# A nanobody against a DUF6894 domain-containing protein

The target is a DUF6894 domain-containing protein from Rhizobiaceae.

Target sequence: MPRYYFQIVERNAVLDDLDGADVASLAEARREAERAIREIAAEHLKIERKLELTSIQIRDEAGDVVASVTYDEAMDDILP

Starting nanobody, numbered sequentially along the chain: DVQLVESGGGLVQPGGSLRLSCAASGDISSINATGWYRQAPGKQRELVATITSGGDINYADSVKGRFTISRDNAKNTVYLQMNSLRPEDTAVYYCNAVTRPTSYVRVHYWGQGTLVTVSS

Structure prediction before any mutation:
């Protein structure tokens, strides 16, 4: 399985993924990033904290950004 | 988000002891593991010790037998007791917490670091 790294991009910071994950495909990695954004956003609403997240960048083992999933993209499927 | 605040660093003589504290706040129920890393000048950041939410503990070989990680769940605080300190333990020590929004995605949070200096 390919290994992908999910880098959290915030307004003023970047949180690196030290571990990565083996994911069947880039398409699946994109879906996982969307789900992660929704989980993070939901938790911030519950604790009434300002969401700093803007996107998740998906990197391959070479360190290249192969996809980027924005907050807006992750929310499009669940917002009217 | 998880916020981490380290304390307890300072200057100590070889053979001495220090106890580092890391207080966690924010989304603490989502934390899967907490630990300590350190970075000496000109060197890469390295793992020192970790403790999982289930209580599993791991140490770097260089600190085994000298350092002890522990957790106080009531205070949401993780401690690193450092005994028999050596000059090579001199570094900035960083608290780290890991959350897992999904089965594939882990998020690492870091404190600002606390300096430990071991010298005669």
């Amino acid at each position: 399985m390919p290994r992908y790294y999910f880098q959290i991009v915030e307004r003023n910071a970047v949180l690196d993924d030290l571990d990565g994950a083996d994911v069947a495909s880039l398409a699946e990695a994109r879906r996982e990033a969307e789900r992660a954004i929704r989980e993070i956003a939901a938790e911030h609403l519950k604790i009434e904290r300002k969401l700093e997240l803007t996107s998740i960048q998906i990197r391959d083992e070479a360190g290249d950004v192969v996809a980027s999933v924005t907050y807006d993209e992750a929310m499009d499927d669940i917002l009217p | 988000d998880v916020q981490l605040v380290e304390s307890g660093g300072g200057l100590v003589q070889p053979g001495g002891s220090l106890r580092l504290s890391c207080a966690a706040s924010g989304d603490i129920s989502s934390i899967n593991a907490t630990g300590w890393y350190r970075q000496a000048p000109g060197k890469q950041r390295e793992l020192v010790a970790t403790i999982t939410s289930g209580g599993d503990i791991n140490y770097a070989d260089s600190v085994k037998g000298r350092f002890t990680i522990s957790r106080d769940n009531a205070k949401n605080t993780v401690y690193l007791q450092m005994n028999s300190l050596r000059p090579e333990d001199t570094a900035v020590y960083y608290c780290n917490a890991v959350t897992r929004p999904t089965s594939y995605v882990r998020v690492h949070y870091w404190g600002q670091g606390t300096l430990v200096t071991v010298s005669s």

All structures and binding effects described here are computed, and none is measured.

## 1. Val107Phe, His108Val and Tyr109Glu

Together, these changes in the binder's CDR3 loop are predicted to impair binding severely. In the parent, initially the starting nanobody, Val107 rests against target Ile8 and Tyr109 against target Leu15, while His108 touches target Leu18 and hydrogen-bonds to Asp19. The candidate cannot be placed reliably on the target. Added bulk, a lost hydrogen bond and a charge beside leucine could each contribute.

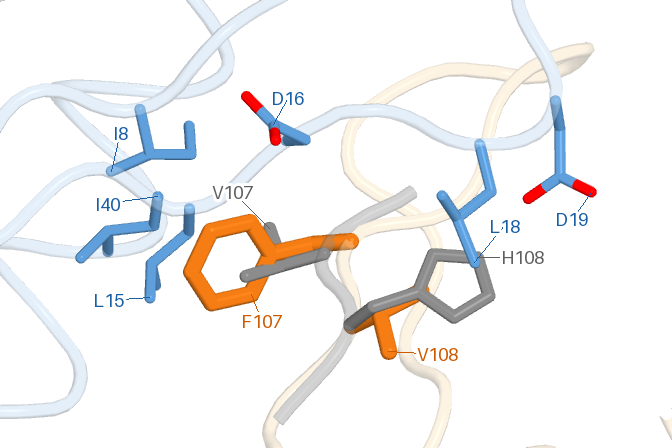
Val107Phe and His108Val, overlaid on the parent's pose near target Ile8, Leu18 and Asp19, with old side chains gray, new ones orange and target residues blue. Here and below, any dashes link polar atoms that lie close in one sampled model; a bond that most other predictions lack is treated as absent in the text.

## 2. Val105Tyr and His108Arg

Computed binding goes down sharply with this pair. The binder's Val105 normally sits against Phe6 on a target strand and Ala36 on a target helix, where tyrosine may be too large. Arginine could in principle pair with target Asp19, but no dependable pose emerges to show it.

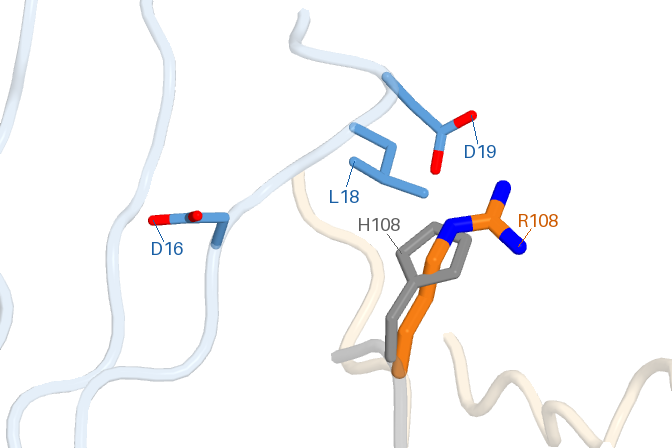
His108Arg, overlaid on the parent's pose beside target Asp16, Leu18 and Asp19.

## 3. Val105Leu

This single change is computed to be strongly unfavorable, and leaves the binding mode uncertain. Leucine is hydrophobic like valine, but longer and branched farther from the backbone. The site at target Phe6 and Ala36 therefore seems to select for shape as well as nonpolar character.

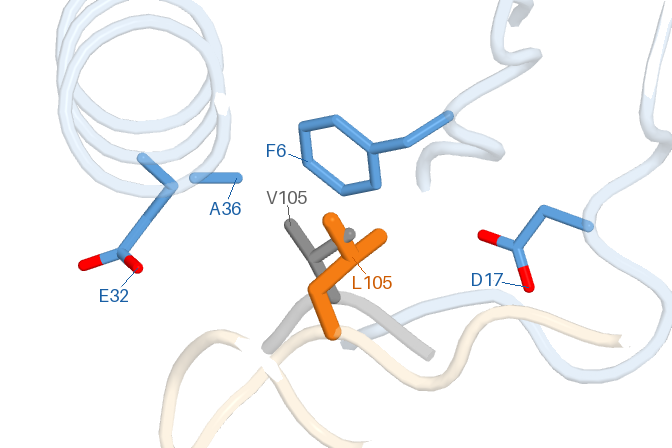
Val105Leu with target Phe6, Glu32 and Ala36.

## 4. Thr102Trp

Tryptophan at this CDR3 position is predicted to impair binding. The parent's threonine hydrogen-bonds to target Glu32 and lies against Arg35 and Ala36 on the helix. The candidate has no trustworthy pose, perhaps because a large ring cannot replace a small hydroxyl-bearing side chain so close to the helix.

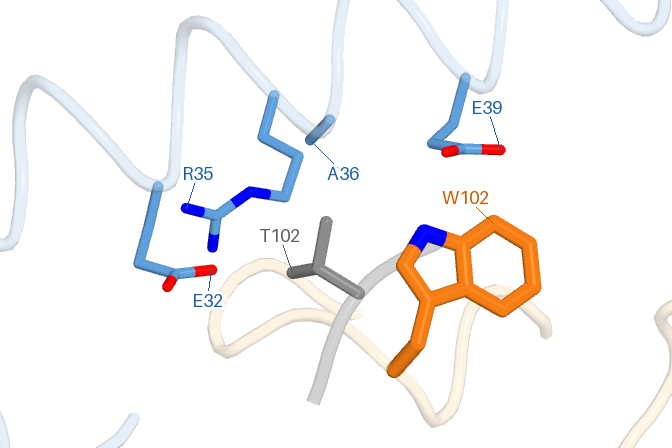
Thr102Trp, overlaid on the parent's pose near target Glu32, Arg35 and Ala36.

## 5. Gly26Asp and Pro101Met

Computed binding goes down when these changes are combined. Binder Gly26, in CDR1, only grazes target Arg49, whereas Pro101, in CDR3, rests on target Ala36 and Ile40. Both replacements alter backbone flexibility, but with the candidate's placement unresolved, neither can be singled out.

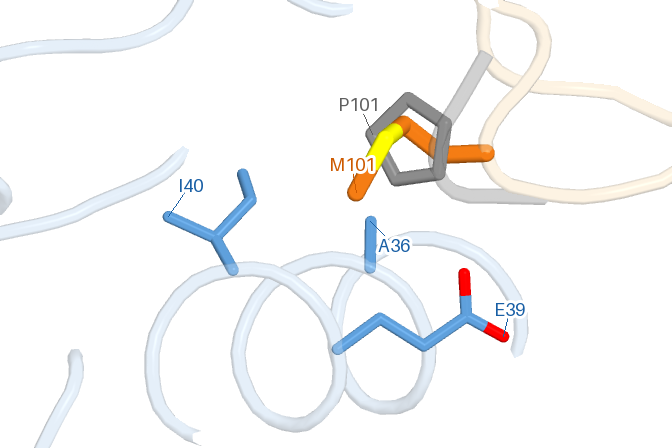
Pro101Met with target Ala36, Glu39 and Ile40.

## 6. His108Ile

Isoleucine here is computed to be unfavorable. It might suit target Leu18, but it cannot reproduce histidine's hydrogen bond to Asp19, and the model finds no convincing complex. The position may need a hydrogen-bond donor, a flat ring, or both.

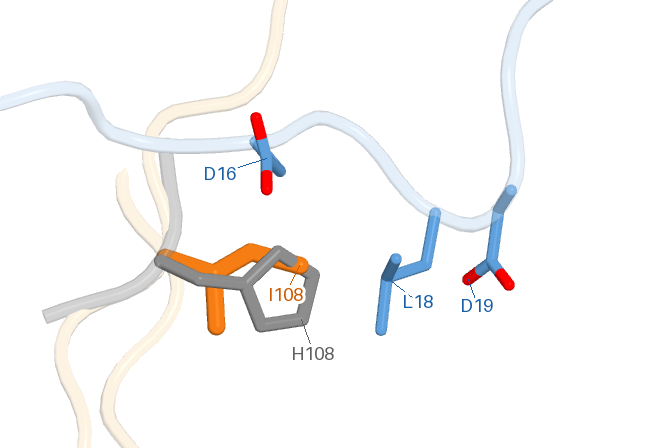
His108Ile with target Asp16, Leu18 and Asp19.

## 7. Gly26Phe

Computed binding stays about the same with phenylalanine at position 26. Glycine's faint contact with target Arg49 goes, and the ring finds no lasting partner. In the binder's framework, Asp1 loses its contact with target His44 and Gln3 its hydrogen bond to Arg49, though Asp1 also escapes the like charge of target Glu10. These effects may be minor or may cancel, and the parent is retained.

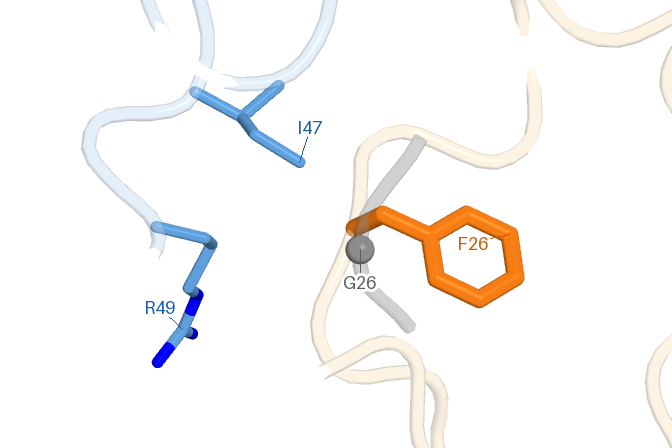
Gly26Phe with target Ile47 and Arg49.

## 8. Asp27Tyr

This CDR1 change is predicted to improve binding. The parent's aspartate lies against target Glu43, bringing negative charges together. Tyrosine keeps the contact, hydrogen-bonds to Glu43 and reaches target Ile47, while binder Val107 gains a contact with target Leu15. Relief of repulsion and added nonpolar contact are plausible causes. This candidate becomes the parent.

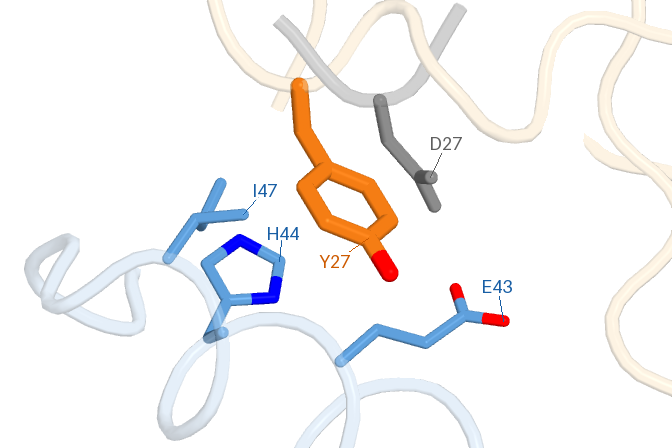
Asp27Tyr with target Glu43, His44 and Ile47.

## 9. Pro101Lys and Tyr104Ala

Computed binding goes up with these CDR3 changes. Lys101 preserves proline's contacts with target Ala36 and Ile40, extends to Glu39 and Glu43, and forms a salt bridge with Glu43. Its hydrocarbon stem and charged tip suit this partly nonpolar, partly acidic helix face.

Ala104 keeps tyrosine's contact with target Glu32 and exchanges Ala21 for Phe6, and binder Ser103 gains a hydrogen bond to Glu32. The smaller residue may let the loop settle closer. The credit cannot be divided, and both changes are carried forward.

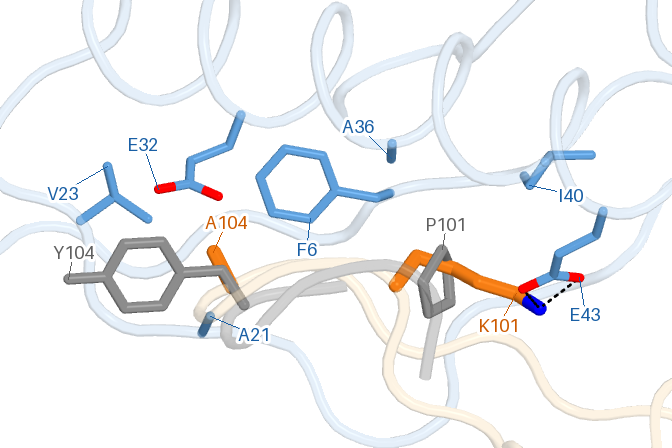
Pro101Lys and Tyr104Ala with target Phe6, Glu32, Ala36, Ile40 and Glu43.

## 10. His108Trp

This change is computed to be roughly neutral. Tryptophan retains histidine's contacts with target Leu18 and Asp19 and adds Asp17, but loses the hydrogen bond to Asp19. That bond is apparently dispensable when a broad ring covers the target loop, which suggests that isoleucine's shape was part of its difficulty. The parent keeps histidine.

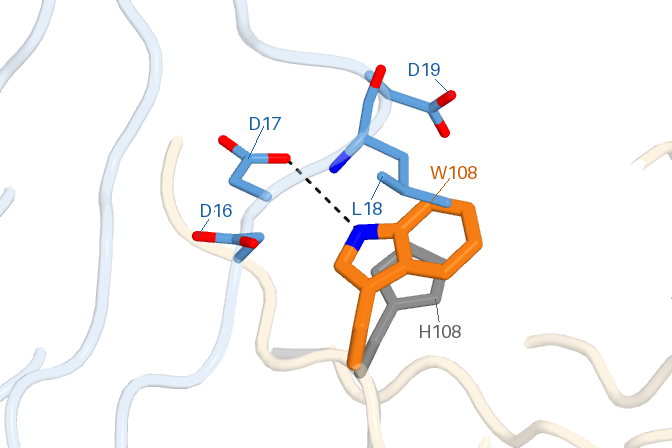
His108Trp with target Asp17, Leu18 and Asp19.

## 11. Tyr27Asn, Thr102Arg and Val107Phe

This combination is predicted to impair binding greatly. The binder shifts on the target, and Asn27 holds none of tyrosine's contacts with target Glu43, Lys46 and Ile47. Arg102 forms a salt bridge with target Glu39 in place of threonine's hydrogen bond to Glu32, and Phe107 leaves target Ile8 for Ile40 and Glu43.

Binder Lys101 also loses target Ala36, and binder Asp1 approaches the like charge of Glu43. A new salt bridge evidently need not compensate for a disturbed fit.

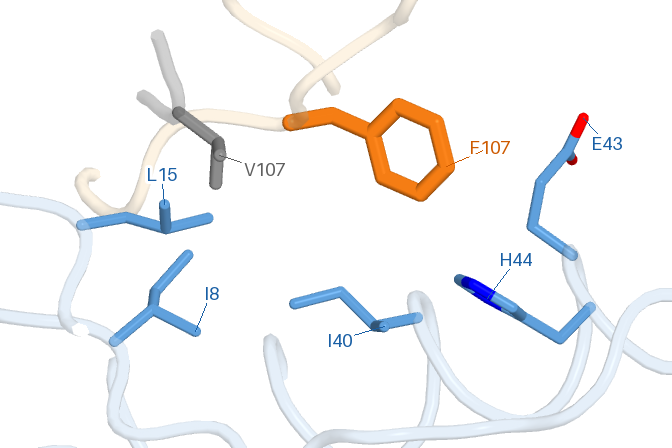
Val107Phe with target Ile8, Ile40 and Glu43.

## 12. Tyr27Asp, Arg100Tyr and Lys101Pro

Computed binding goes down with this set, which restores the starting residues at 27 and 101. Asp27 touches only target Ile47, and Pro101 keeps Ala36 and Ile40 without the salt bridge to Glu43. Binder Ser103 loses its hydrogen bond to target Glu32, and Ala104 its contact with Phe6. Position 100 makes no persistent contact with either side chain, so the reversions are the likelier cause.

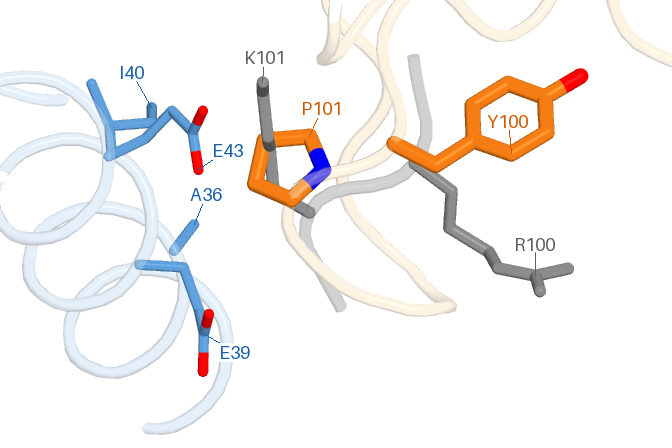
Lys101Pro and Arg100Tyr with target Ala36, Ile40 and Glu43.

## 13. Val105Thr

Threonine at 105 is computed to be highly unfavorable. In this parent, valine contacts target Phe6, Glu32 and Ala36. Threonine has nearly the same shape, with a hydroxyl replacing a methyl, yet the binder's placement becomes unreliable. Taken with the leucine result, this suggests a site that needs both compactness and hydrophobicity.

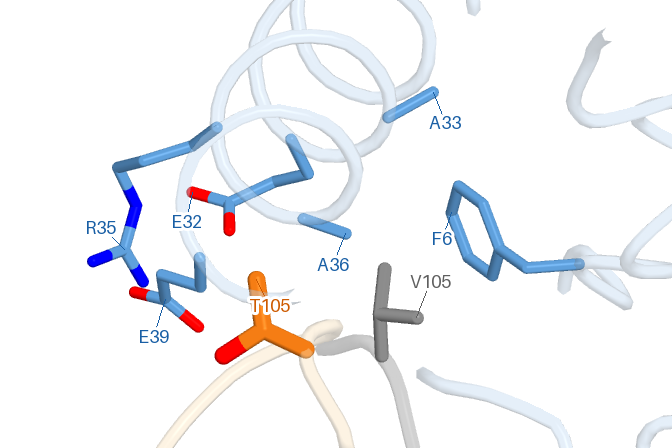
Val105Thr with target Phe6, Glu32 and Ala36.

## 14. Tyr27Phe

Removing this hydroxyl is predicted to leave binding essentially unchanged. Phenylalanine still lies against target Glu43 and Ile47, though it no longer touches Lys46. The earlier gain at 27 thus probably owes more to an uncharged ring replacing an acid than to a hydrogen bond. Tyrosine stays in the parent.

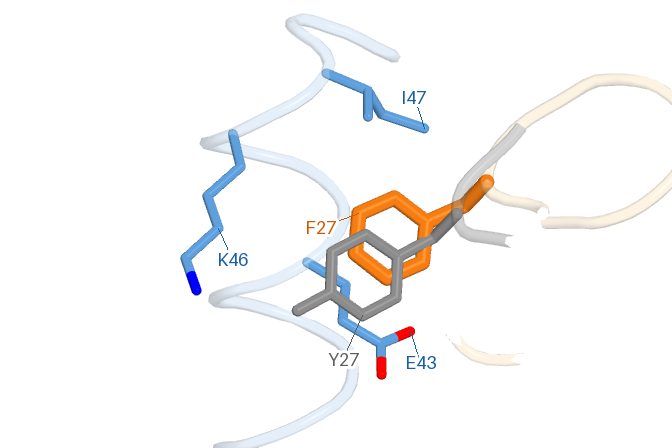
Tyr27Phe with target Glu43, Lys46 and Ile47.

## 15. Tyr27Gln, Thr102Asn and Val105Asp

Computed binding goes down steeply, and no credible pose remains. The changes remove the ring beside target Ile47, alter the hydrogen-bond partner of target Glu32, and put an acid next to both Phe6 and Glu32. Asp105 is a likely culprit given that position's sensitivity, although it is not tested alone.

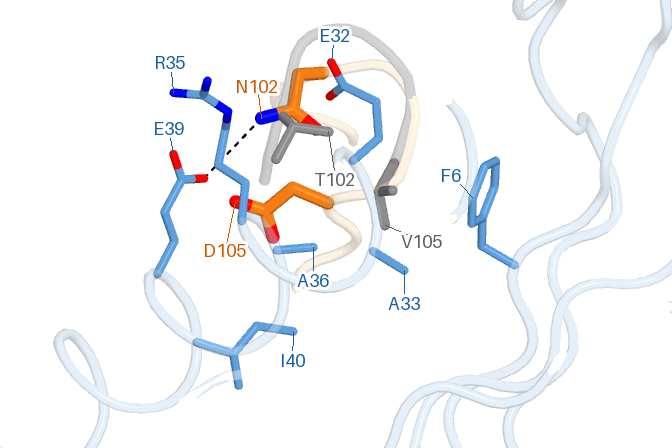
Val105Asp and Thr102Asn with target Phe6, Glu32, Arg35 and Ala36.

## 16. Tyr27Asp, Lys101Pro and Ala104Lys

These changes are together computed to be unfavorable. Asp27 again faces the negative charge of target Glu43, and Pro101 gives up the salt bridge to it. Lys104 exchanges target Phe6 for Ala21, and gains hydrogen bonds to the backbone of Asp22 and, through its own backbone, to Glu32. Binder Ser103 and Val105 lose their contacts with Glu32. Because the same reversions accompany the decline in candidate 12, lysine's own effect is unclear.

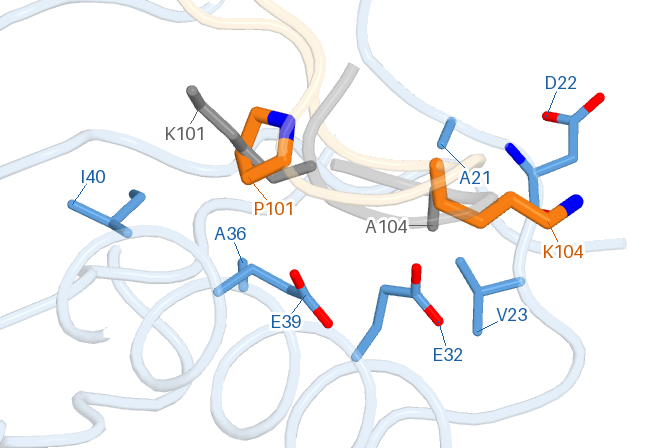
Lys101Pro and Ala104Lys with target Ala21, Asp22, Glu32, Ala36 and Ile40.

## 17. Val98Lys and Val105Phe

This CDR3 pair is predicted to impair binding markedly. Val98 has only a marginal contact with target Asp19, and the pose is too uncertain to tell whether lysine could exploit that charge. Phenylalanine probably overfills the space by target Phe6 and Ala36, consistent with the other enlargements at 105.

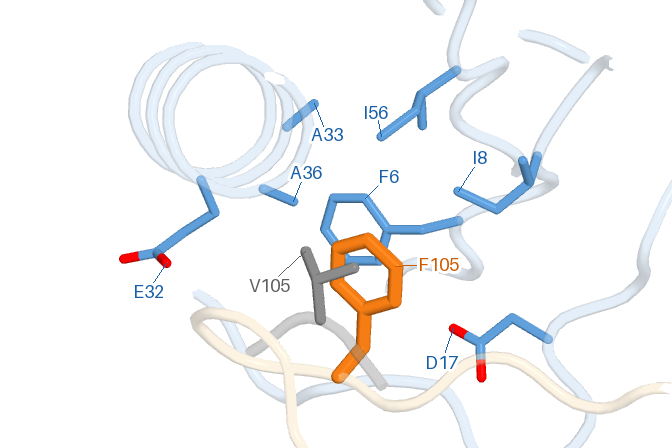
Val105Phe with target Phe6, Ile8, Glu32 and Ala36.

## 18. Ser30Thr

Computed binding holds level with this CDR1 change. Serine and threonine both merely brush target Glu43, so the extra methyl has little to act on. The parent is unchanged.

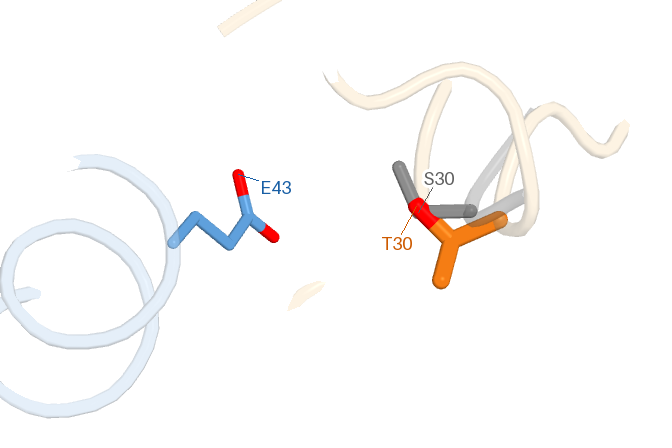
Ser30Thr with target Glu43.

## 19. Arg100Tyr, Arg106Lys and His108Trp

This CDR3 combination is predicted to improve binding. Arg106 forms a salt bridge with target Asp19 but lies near the like charge of target Arg3. Lys106 avoids Arg3, pairs with Asp17 instead and preserves the hydrogen bond to the backbone of Gly20. Trp108 now hydrogen-bonds to Asp17, rather than to Asp19 as histidine does, and still covers Leu18 and Asp19.

Tyr100 has no regular target partner, and binder Asp1 and Gln3 lose their contacts with target His44 and Arg49. Since Trp108 alone is neutral, a joint rearrangement around Asp17 is a reasonable explanation, though an indirect effect of Tyr100 remains possible. All three changes are kept.

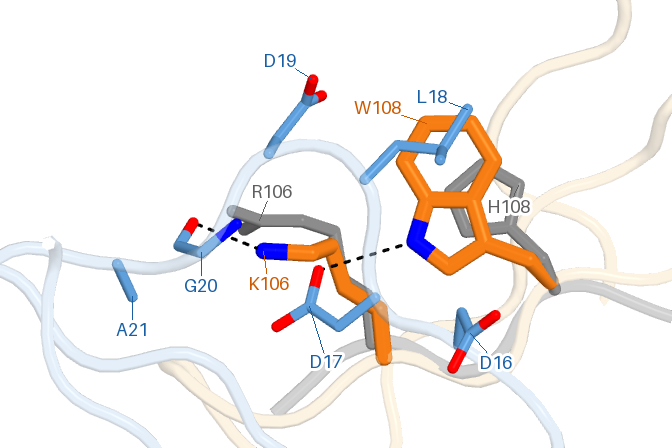
Arg106Lys and His108Trp with target Asp17, Leu18, Asp19 and Gly20.

## What the predictions favor

Candidate 19 is the best design overall, carrying Asp27Tyr, Arg100Tyr, Pro101Lys, Tyr104Ala, Arg106Lys and His108Trp. Its predicted binding is far better than that of the starting nanobody, and its modelled interface is moderately confident.

Final sequence: DVQLVESGGGLVQPGGSLRLSCAASGYISSINATGWYRQAPGKQRELVATITSGGDINYADSVKGRFTISRDNAKNTVYLQMNSLRPEDTAVYYCNAVTYKTSAVKVWYWGQGTLVTVSS

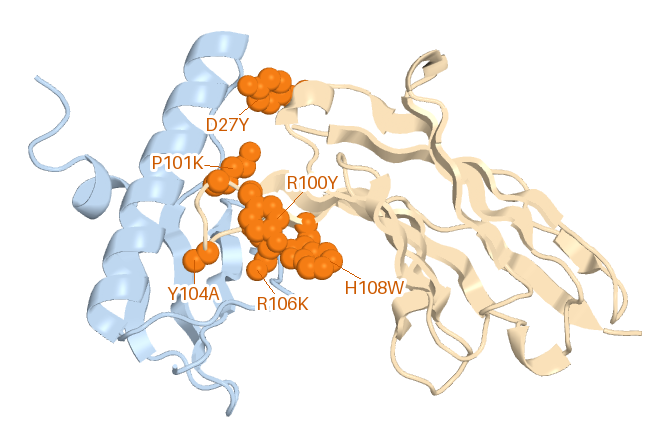
The final complex, with the target pale blue, the binder pale orange and side chains that differ from the start as orange spheres.

The predictions favor an interface carried by CDR3 and centered on a compact, nonpolar Val105 against target Phe6 and Ala36. Along the target helix, they favor a small hydrogen-bonding Thr102 at Glu32 and an uncharged aromatic residue at 27 beside Glu43. As a pair, they also favor a long, positive Lys101 reaching Glu43 and a small Ala104 beside Phe6.

At the target's acidic loop, the preferred arrangement has Lys106 pairing with Asp17 and an aromatic ring at 108 over Leu18 and Asp19. Binder Val107 and framework Trp110 supply nonpolar contacts with target Ile8 and Leu18, while the changes tried alone at 26 and 30 make little difference.

The changes to avoid, on these predictions, are larger or more polar residues at 105, a bulky ring at 102, an acid at 27 and a branched aliphatic residue at 108. Phenylalanine at 107 is also suspect, although it appears only alongside other changes.